Target, a DUF2384 domain-containing protein from an unclassified Rhodanobacter: MGSSIESRRDEAIPSLPADERQAVFRAALRIERDPREATGWYLHTRIAELDDLTAAQLVACGRAAEVMRFLEAVCSGARD

Starting binder, a 125-residue nanobody: QVQLVETGGGLVQAGGSLRLSCAASGRTGRVLVYAWFRQAPGTEREFVALIKWYGSTYYADSVKGRFVISRDNDKNMAYLQMNSLKSEDTAIYYCGAIVSASLGGKGSPSDYDYWGQGTQVTVSS

The target site combines helical residues (Arg30, Ile31, Glu37, Trp41, Phe70, Leu71, Ala73, Val74) with loop residues (Glu32, Arg33, Asp34, Thr45, Glu49, Cys75, Ser76, Gly77, Arg79). Numbering runs sequentially along each chain and follows no antibody scheme. Every structure and outcome here comes from computation, not from an assay.

Each variant makes its swaps in the binder and is compared with the incumbent, the best design so far. The first incumbent is the starting nanobody, which the model cannot place reliably on the target, so its residues have no known partners.

The first variant combines Gly29Gln in CDR1, Tyr54Ile in CDR2 and Gly105Asp in CDR3. In a word, predicted binding is worse. The placement remains uncertain, so no contact accounts for the decline, and the swaps are dropped.

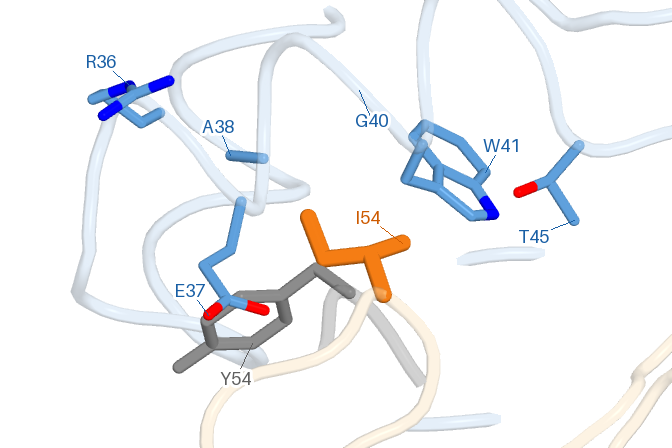
Tyr54Ile near target Glu37, Trp41 and Thr45, with the old binder overlaid on the new pose; in close-ups the old side chain is gray, the new one orange and target residues blue. These views use one predicted model apiece and draw its polar contacts as dashes; some don't hold up in repeat predictions, and the text doesn't count them.

Gly29Gln next appears with Tyr54Ser and, in CDR3, Ala101Phe. The verdict on predicted binding is unfavorable, again without a dependable pose. Both variants so far add a side chain at 29 and remove the aromatic ring at 54, but neither separates those effects.

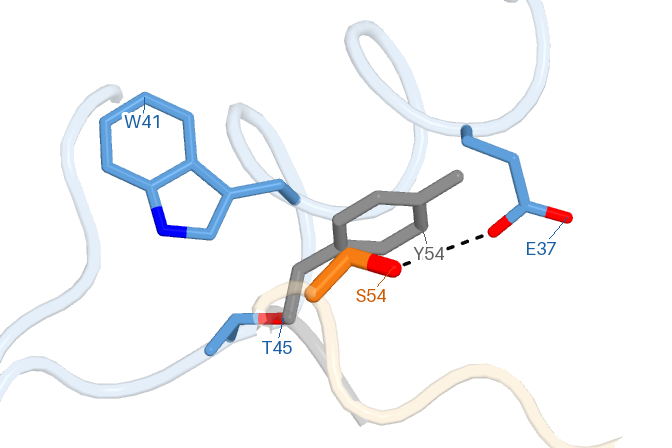
Tyr54Ser near target Glu37, Trp41 and Thr45, with the old binder overlaid on the new pose.

Val33Thr in CDR1 comes with Ala101Glu and Lys106Arg in CDR3. In summary, the predicted change is neutral. Glu101 forms a salt bridge with target Arg30, while Thr33 and Arg106 find no lasting partner. The new charge pair brings no net gain in this combination, and the incumbent stays.

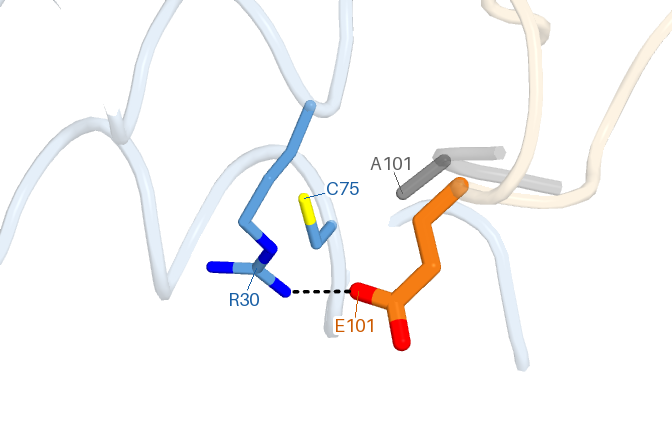
Ala101Glu with target Arg30 and Cys75.

Gly26Asn and Gly29Ser give two CDR1 glycines small polar side chains. From what the model says, they likely have little effect on binding. The nanobody still has no settled position, and neither swap is kept.

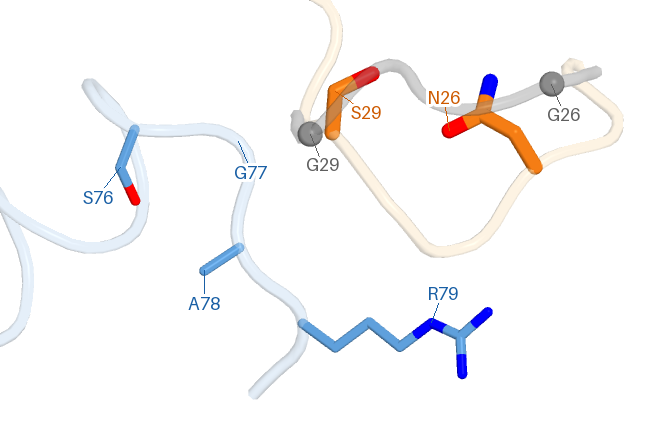
Gly29Ser and Gly26Asn beside target Ser76 to Arg79.

Gly29Ser returns with Arg30Ile and Val31Phe, taking a positive charge out of CDR1 and adding hydrophobic bulk. With these in place, binding is expected to decrease relative to the incumbent. Since Ser29 also occurs in the neutral variant, the other two swaps are the likelier cause, though there is no trustworthy pose to show why.

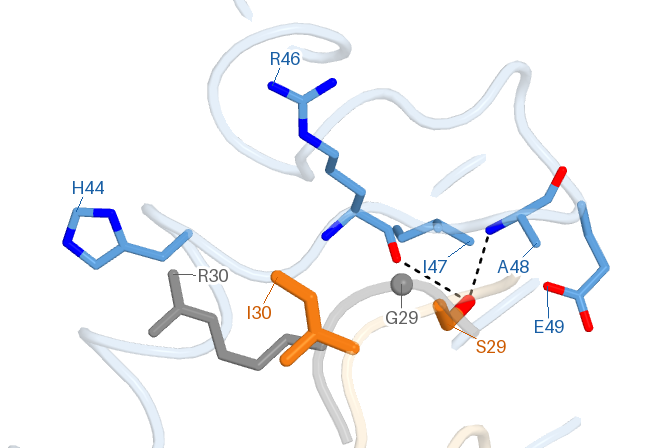
Arg30Ile and Gly29Ser near target His44 to Glu49, with the old binder overlaid on the new pose.

Thr28Asp adds an acid to CDR1, and Gly104Trp puts a large ring into CDR3. Predicted binding deteriorates against the incumbent. Tryptophan allows fewer backbone shapes than glycine, but with the docking unresolved the cause remains open.

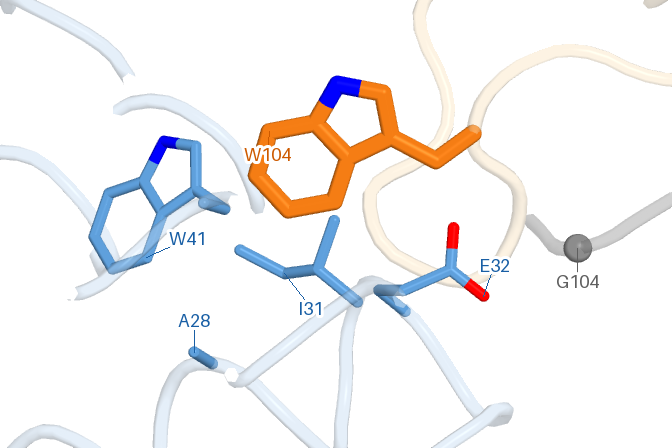
Gly104Trp near target Ala28, Ile31, Glu32 and Trp41, with the old binder overlaid on the new pose.

Arg30Tyr, Tyr54Lys and Leu103Asp alter the charge of all three CDRs. The prediction, in a word, is worse, and the pose is still unreliable. Each variant that replaces binder Arg30 or Tyr54 has now fallen behind, although always with other swaps present.

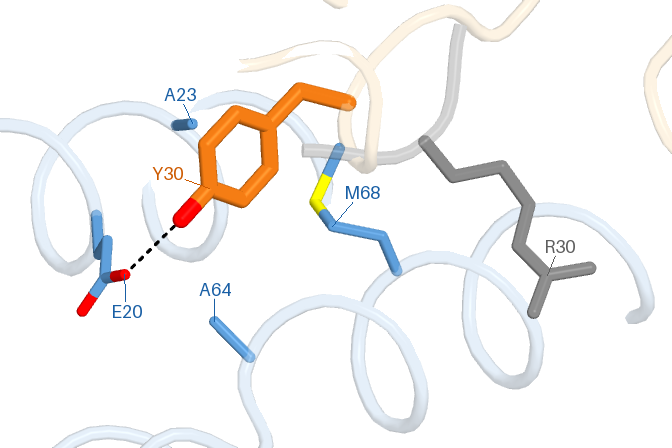
Arg30Tyr near target Glu20, Ala23, Ala64 and Met68, with the old binder overlaid on the new pose.

Trp53Ile removes an aromatic ring from CDR2, while Leu103Tyr adds one to CDR3. The computed verdict on binding is unfavorable. Isoleucine offers much less hydrophobic surface than tryptophan, which may matter, but the model yields no firm interface against which to check this.

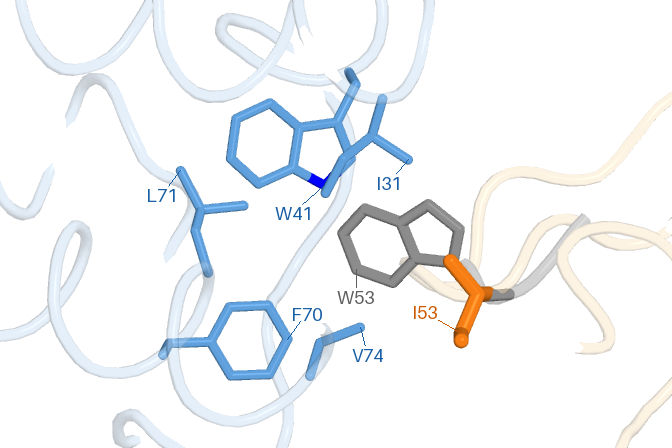
Trp53Ile with target Ile31, Trp41, Phe70, Leu71 and Val74.

Leu32Ile moves a side-chain branch in CDR1, and Ser102Ala removes a hydroxyl from CDR3. These add up to a large predicted improvement, and the variant becomes the incumbent. The nanobody now has a defined pose: Ile32 rests against target Ile31, and the backbone of Ala102 hydrogen-bonds to the backbone of target Ile31 and Arg33.

Those bonds do not use the alanine methyl group, so any benefit from it is probably indirect, perhaps through loop shape or a better fit beside a nonpolar residue. The two swaps arrive together and share the credit.

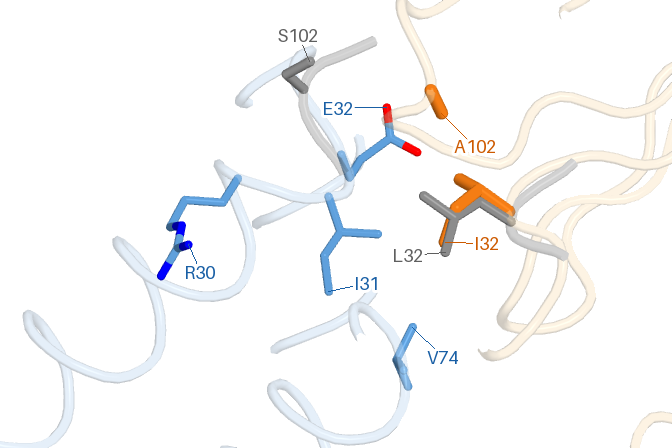
Leu32Ile and Ser102Ala with target Arg30, Ile31, Glu32 and Val74.

Arg27His, Leu103Ile and Gly105Trp alter residues at the rim of this interface. Binder Arg27 grazes target Gly77 and Asp80, Leu103 brushes target Arg33, and Gly105 lightly meets target Glu37. The model says the set likely diminishes binding by a wide margin. The defined pose disappears. One plausible reason is that tryptophan cannot fit where glycine lies close to the target, though that swap is not tested alone.

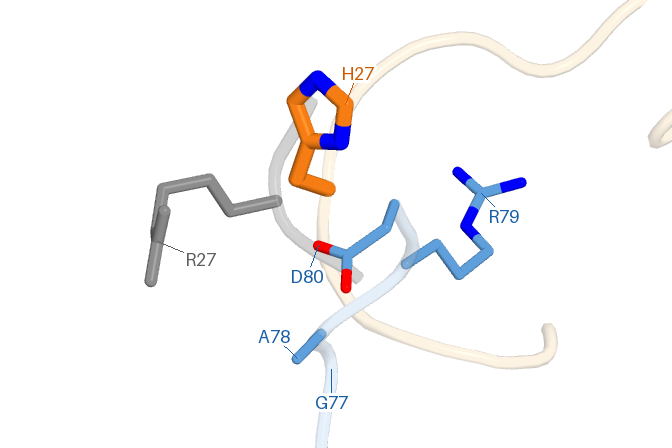
Arg27His beside target Gly77 to Asp80.

Lys52Thr and Tyr58Leu in CDR2 are joined by Ala102Gly. In the incumbent, Lys52 forms salt bridges with target Glu32 and Glu37, Tyr58 hydrogen-bonds to that same Glu37, and Ala102 pairs with the target backbone. Binding is expected to fall sharply, and the model no longer places the binder with confidence. Threonine is too short and lacks the charge to stand in for lysine between the acids, and glycine may loosen CDR3. Either could contribute.

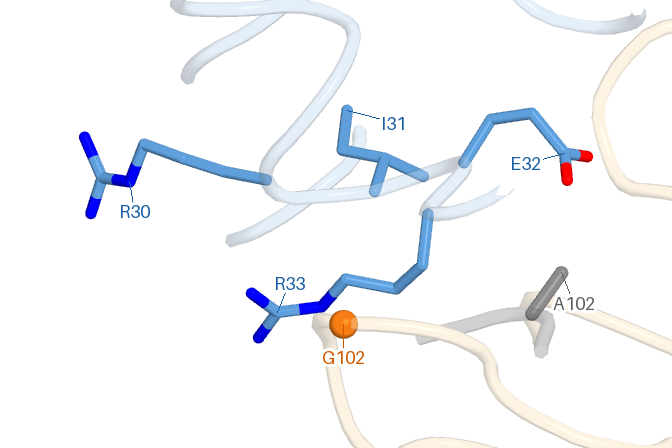
Ala102Gly beside target Arg30 to Arg33, with the variant overlaid on the earlier design's pose.

Arg27Val replaces the arginine that skims target Gly77 and Asp80, and Ser100Asp replaces a CDR3 serine with no consistent partner. Predicted binding improves over the incumbent, and both swaps are carried forward. Val27 lightly touches target Gly77 and Arg79, and Asp100 just reaches target Arg30 and Ile31. Such faint contacts explain little. Removing a positive charge near one target arginine and adding a negative charge near another may improve the electrostatics, although no new salt bridge appears.

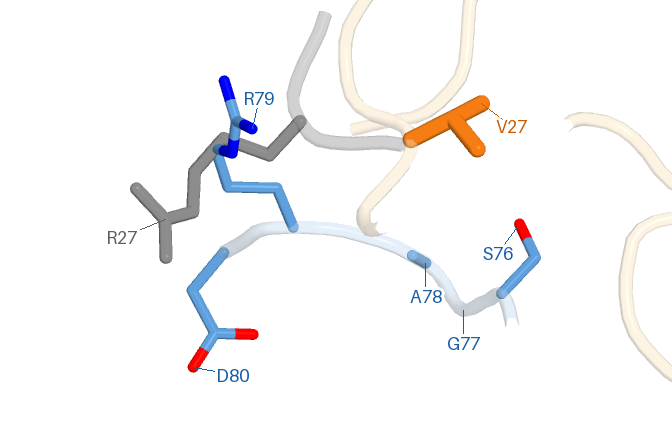
Arg27Val beside target Ser76 to Asp80.

Ile32Leu restores the original residue where isoleucine leans on target Ile31, and Tyr58Gln replaces the tyrosine bonded to target Glu37. In a word, the modelled result is worse. Leu32 still meets target Ile31, but Gln58 holds no steady contact, and binder Ala101 loses its packing against target Ile31. The branching at position 32 may help seat the adjacent CDR3, though the swap at 58 confounds that reading.

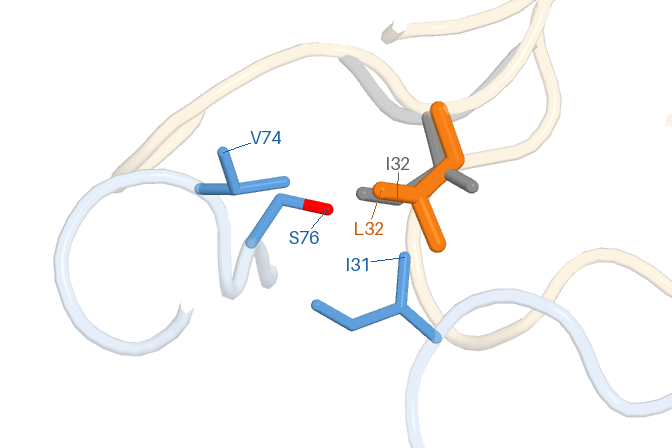
Ile32Leu with target Ile31, Val74 and Ser76.

Gly29Thr adds a branched side chain where the binder passes lightly over target Ala73, Val74 and Ser76, while Tyr58Phe deletes the hydroxyl bonded to target Glu37. The predicted binding verdict is strongly unfavorable. Thr29 now presses on target Gly77 and Ala78, and Phe58 has no stable partner. The lost hydrogen bond need not be the cause, since threonine may disturb how CDR1 lies along the target's C-terminal loop.

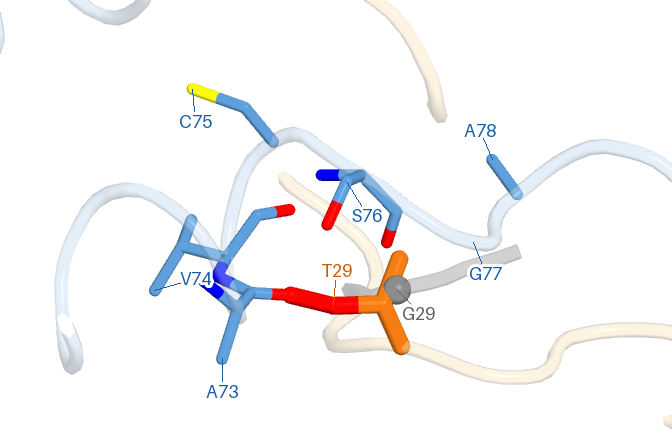
Gly29Thr beside target Ala73 to Ala78.

Arg30Phe, Val31Pro and Ala101Tyr come as a set. Binder Arg30 forms a salt bridge with target Glu49, lies against Phe70 and Val74, and bonds backbone to backbone with Val74. Binder Val31 has no regular partner, and Ala101 sits against target Ile31 and Arg33. Overall, this is a large predicted setback.

Phe30 packs against target Ala73 and Val74, and its backbone bonds to Ala73 and Cys75, but the Glu49 salt bridge is gone. Pro31 grazes target Cys75, and Tyr101 keeps only target Arg33. Binder Val99 gains packing and a backbone bond with target Gly77, and Lys106 gains a salt bridge to target Glu32. The interface seems to shift, with the new contacts failing to make up for the old ones.

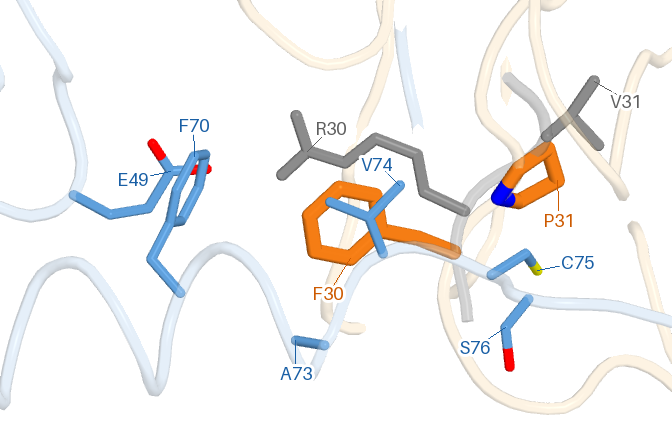
Arg30Phe and Val31Pro with target Glu49, Phe70 and Ala73 to Ser76.

Val99Asp and Asp100Phe change neighbors in CDR3. Val99 makes slight contact with target Gly77, as Asp100 does with target Arg30 and Ile31. According to the model, the pair likely weakens binding greatly. Both new residues meet target Ala78, Asp99 faintly and Phe100 more closely, while Ala102 loses its backbone bonds to target Ile31 and Arg33. This suggests that CDR3 is pulled out of register.

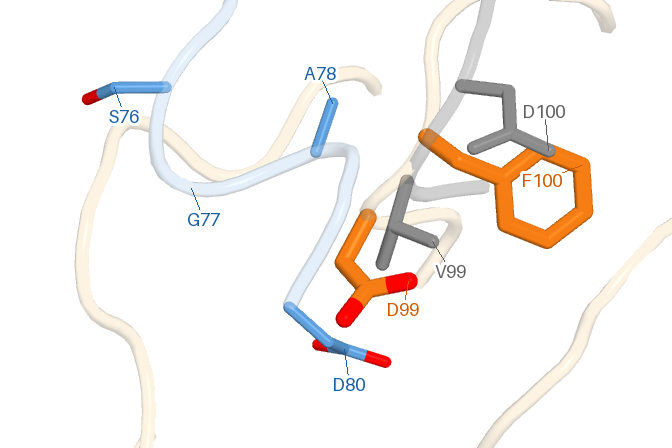
Asp100Phe and Val99Asp with target Ser76, Gly77, Ala78 and Asp80.

Gly26Leu, Tyr58Ile and Leu103Pro touch each CDR in turn. Gly26 bonds through its backbone to that of target Arg79, Tyr58 bonds to target Glu37, and Leu103 rests on target Arg33. With these swaps, binding is expected to increase, and the variant becomes the incumbent.

Leu26 only brushes target Arg79, and neither Ile58 nor Pro103 keeps a steady contact, so the contacts do not explain the gain. Proline may stiffen CDR3 next to Ala102. The Tyr58 hydrogen bond is evidently dispensable here, which cautions against blaming it for the earlier losses.

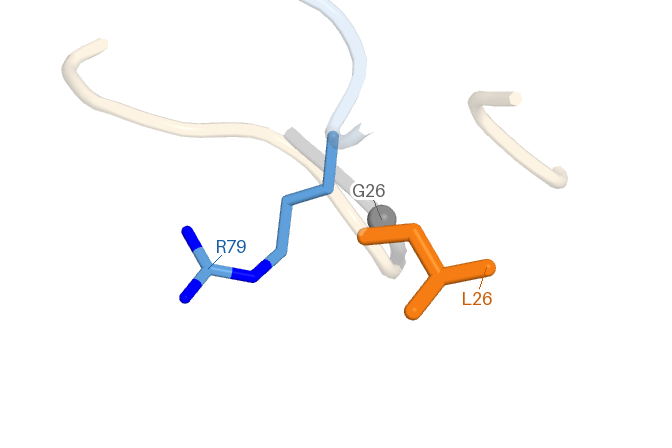
Gly26Leu with target Arg79.

This incumbent is the best design overall, with a confidently modelled interface and far better predicted binding than the start. It carries Gly26Leu, Arg27Val, Leu32Ile, Tyr58Ile, Ser100Asp, Ser102Ala and Leu103Pro.

Its sequence: QVQLVETGGGLVQAGGSLRLSCAASLVTGRVIVYAWFRQAPGTEREFVALIKWYGSTIYADSVKGRFVISRDNDKNMAYLQMNSLKSEDTAIYYCGAIVDAAPGGKGSPSDYDYWGQGTQVTVSS

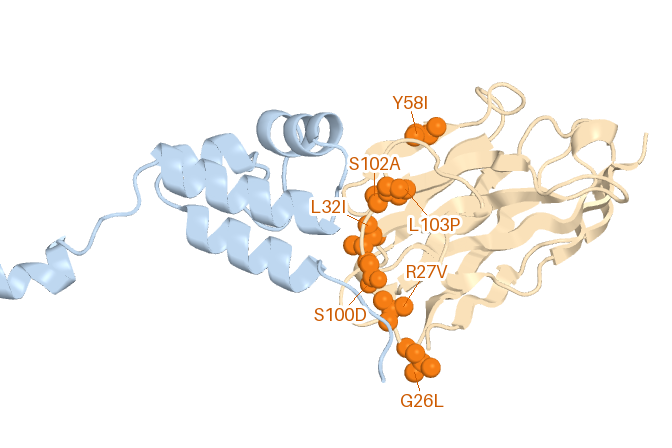
The whole final complex, with the target pale blue, the binder pale orange and side chains that differ from the start as orange spheres.

For this target, the predictions favor a hydrophobic center flanked by matched charges. Binder Trp53 supplies a large aromatic surface against target Ile31, Trp41, Phe70, Leu71 and Val74. Tyr54 extends it over target Trp41 and Thr45, and branched Ile32 also meets target Ile31. Long, positive side chains suit binder positions 30 and 52: Arg30 pairs with target Glu49 while covering Phe70 and Val74, and Lys52 bridges target Glu32 and Glu37. At the edge, Thr28 lies against target Arg79.

In CDR3, the predictions favor small residues that let the backbone approach. Ala101 packs against target Ile31 and Arg33, and Ala102 pairs with their backbone. The backbones of Val99 and Gly105 hydrogen-bond to target Ser76 and Glu37, respectively.

They disfavor variants that remove the charge at binder position 30 or 52, drop the ring at 53 or 54, or put bulky aromatics at 100, 101, 104 or 105. Because every swap is tested alongside others, these are trends across combinations rather than proven effects of single residues.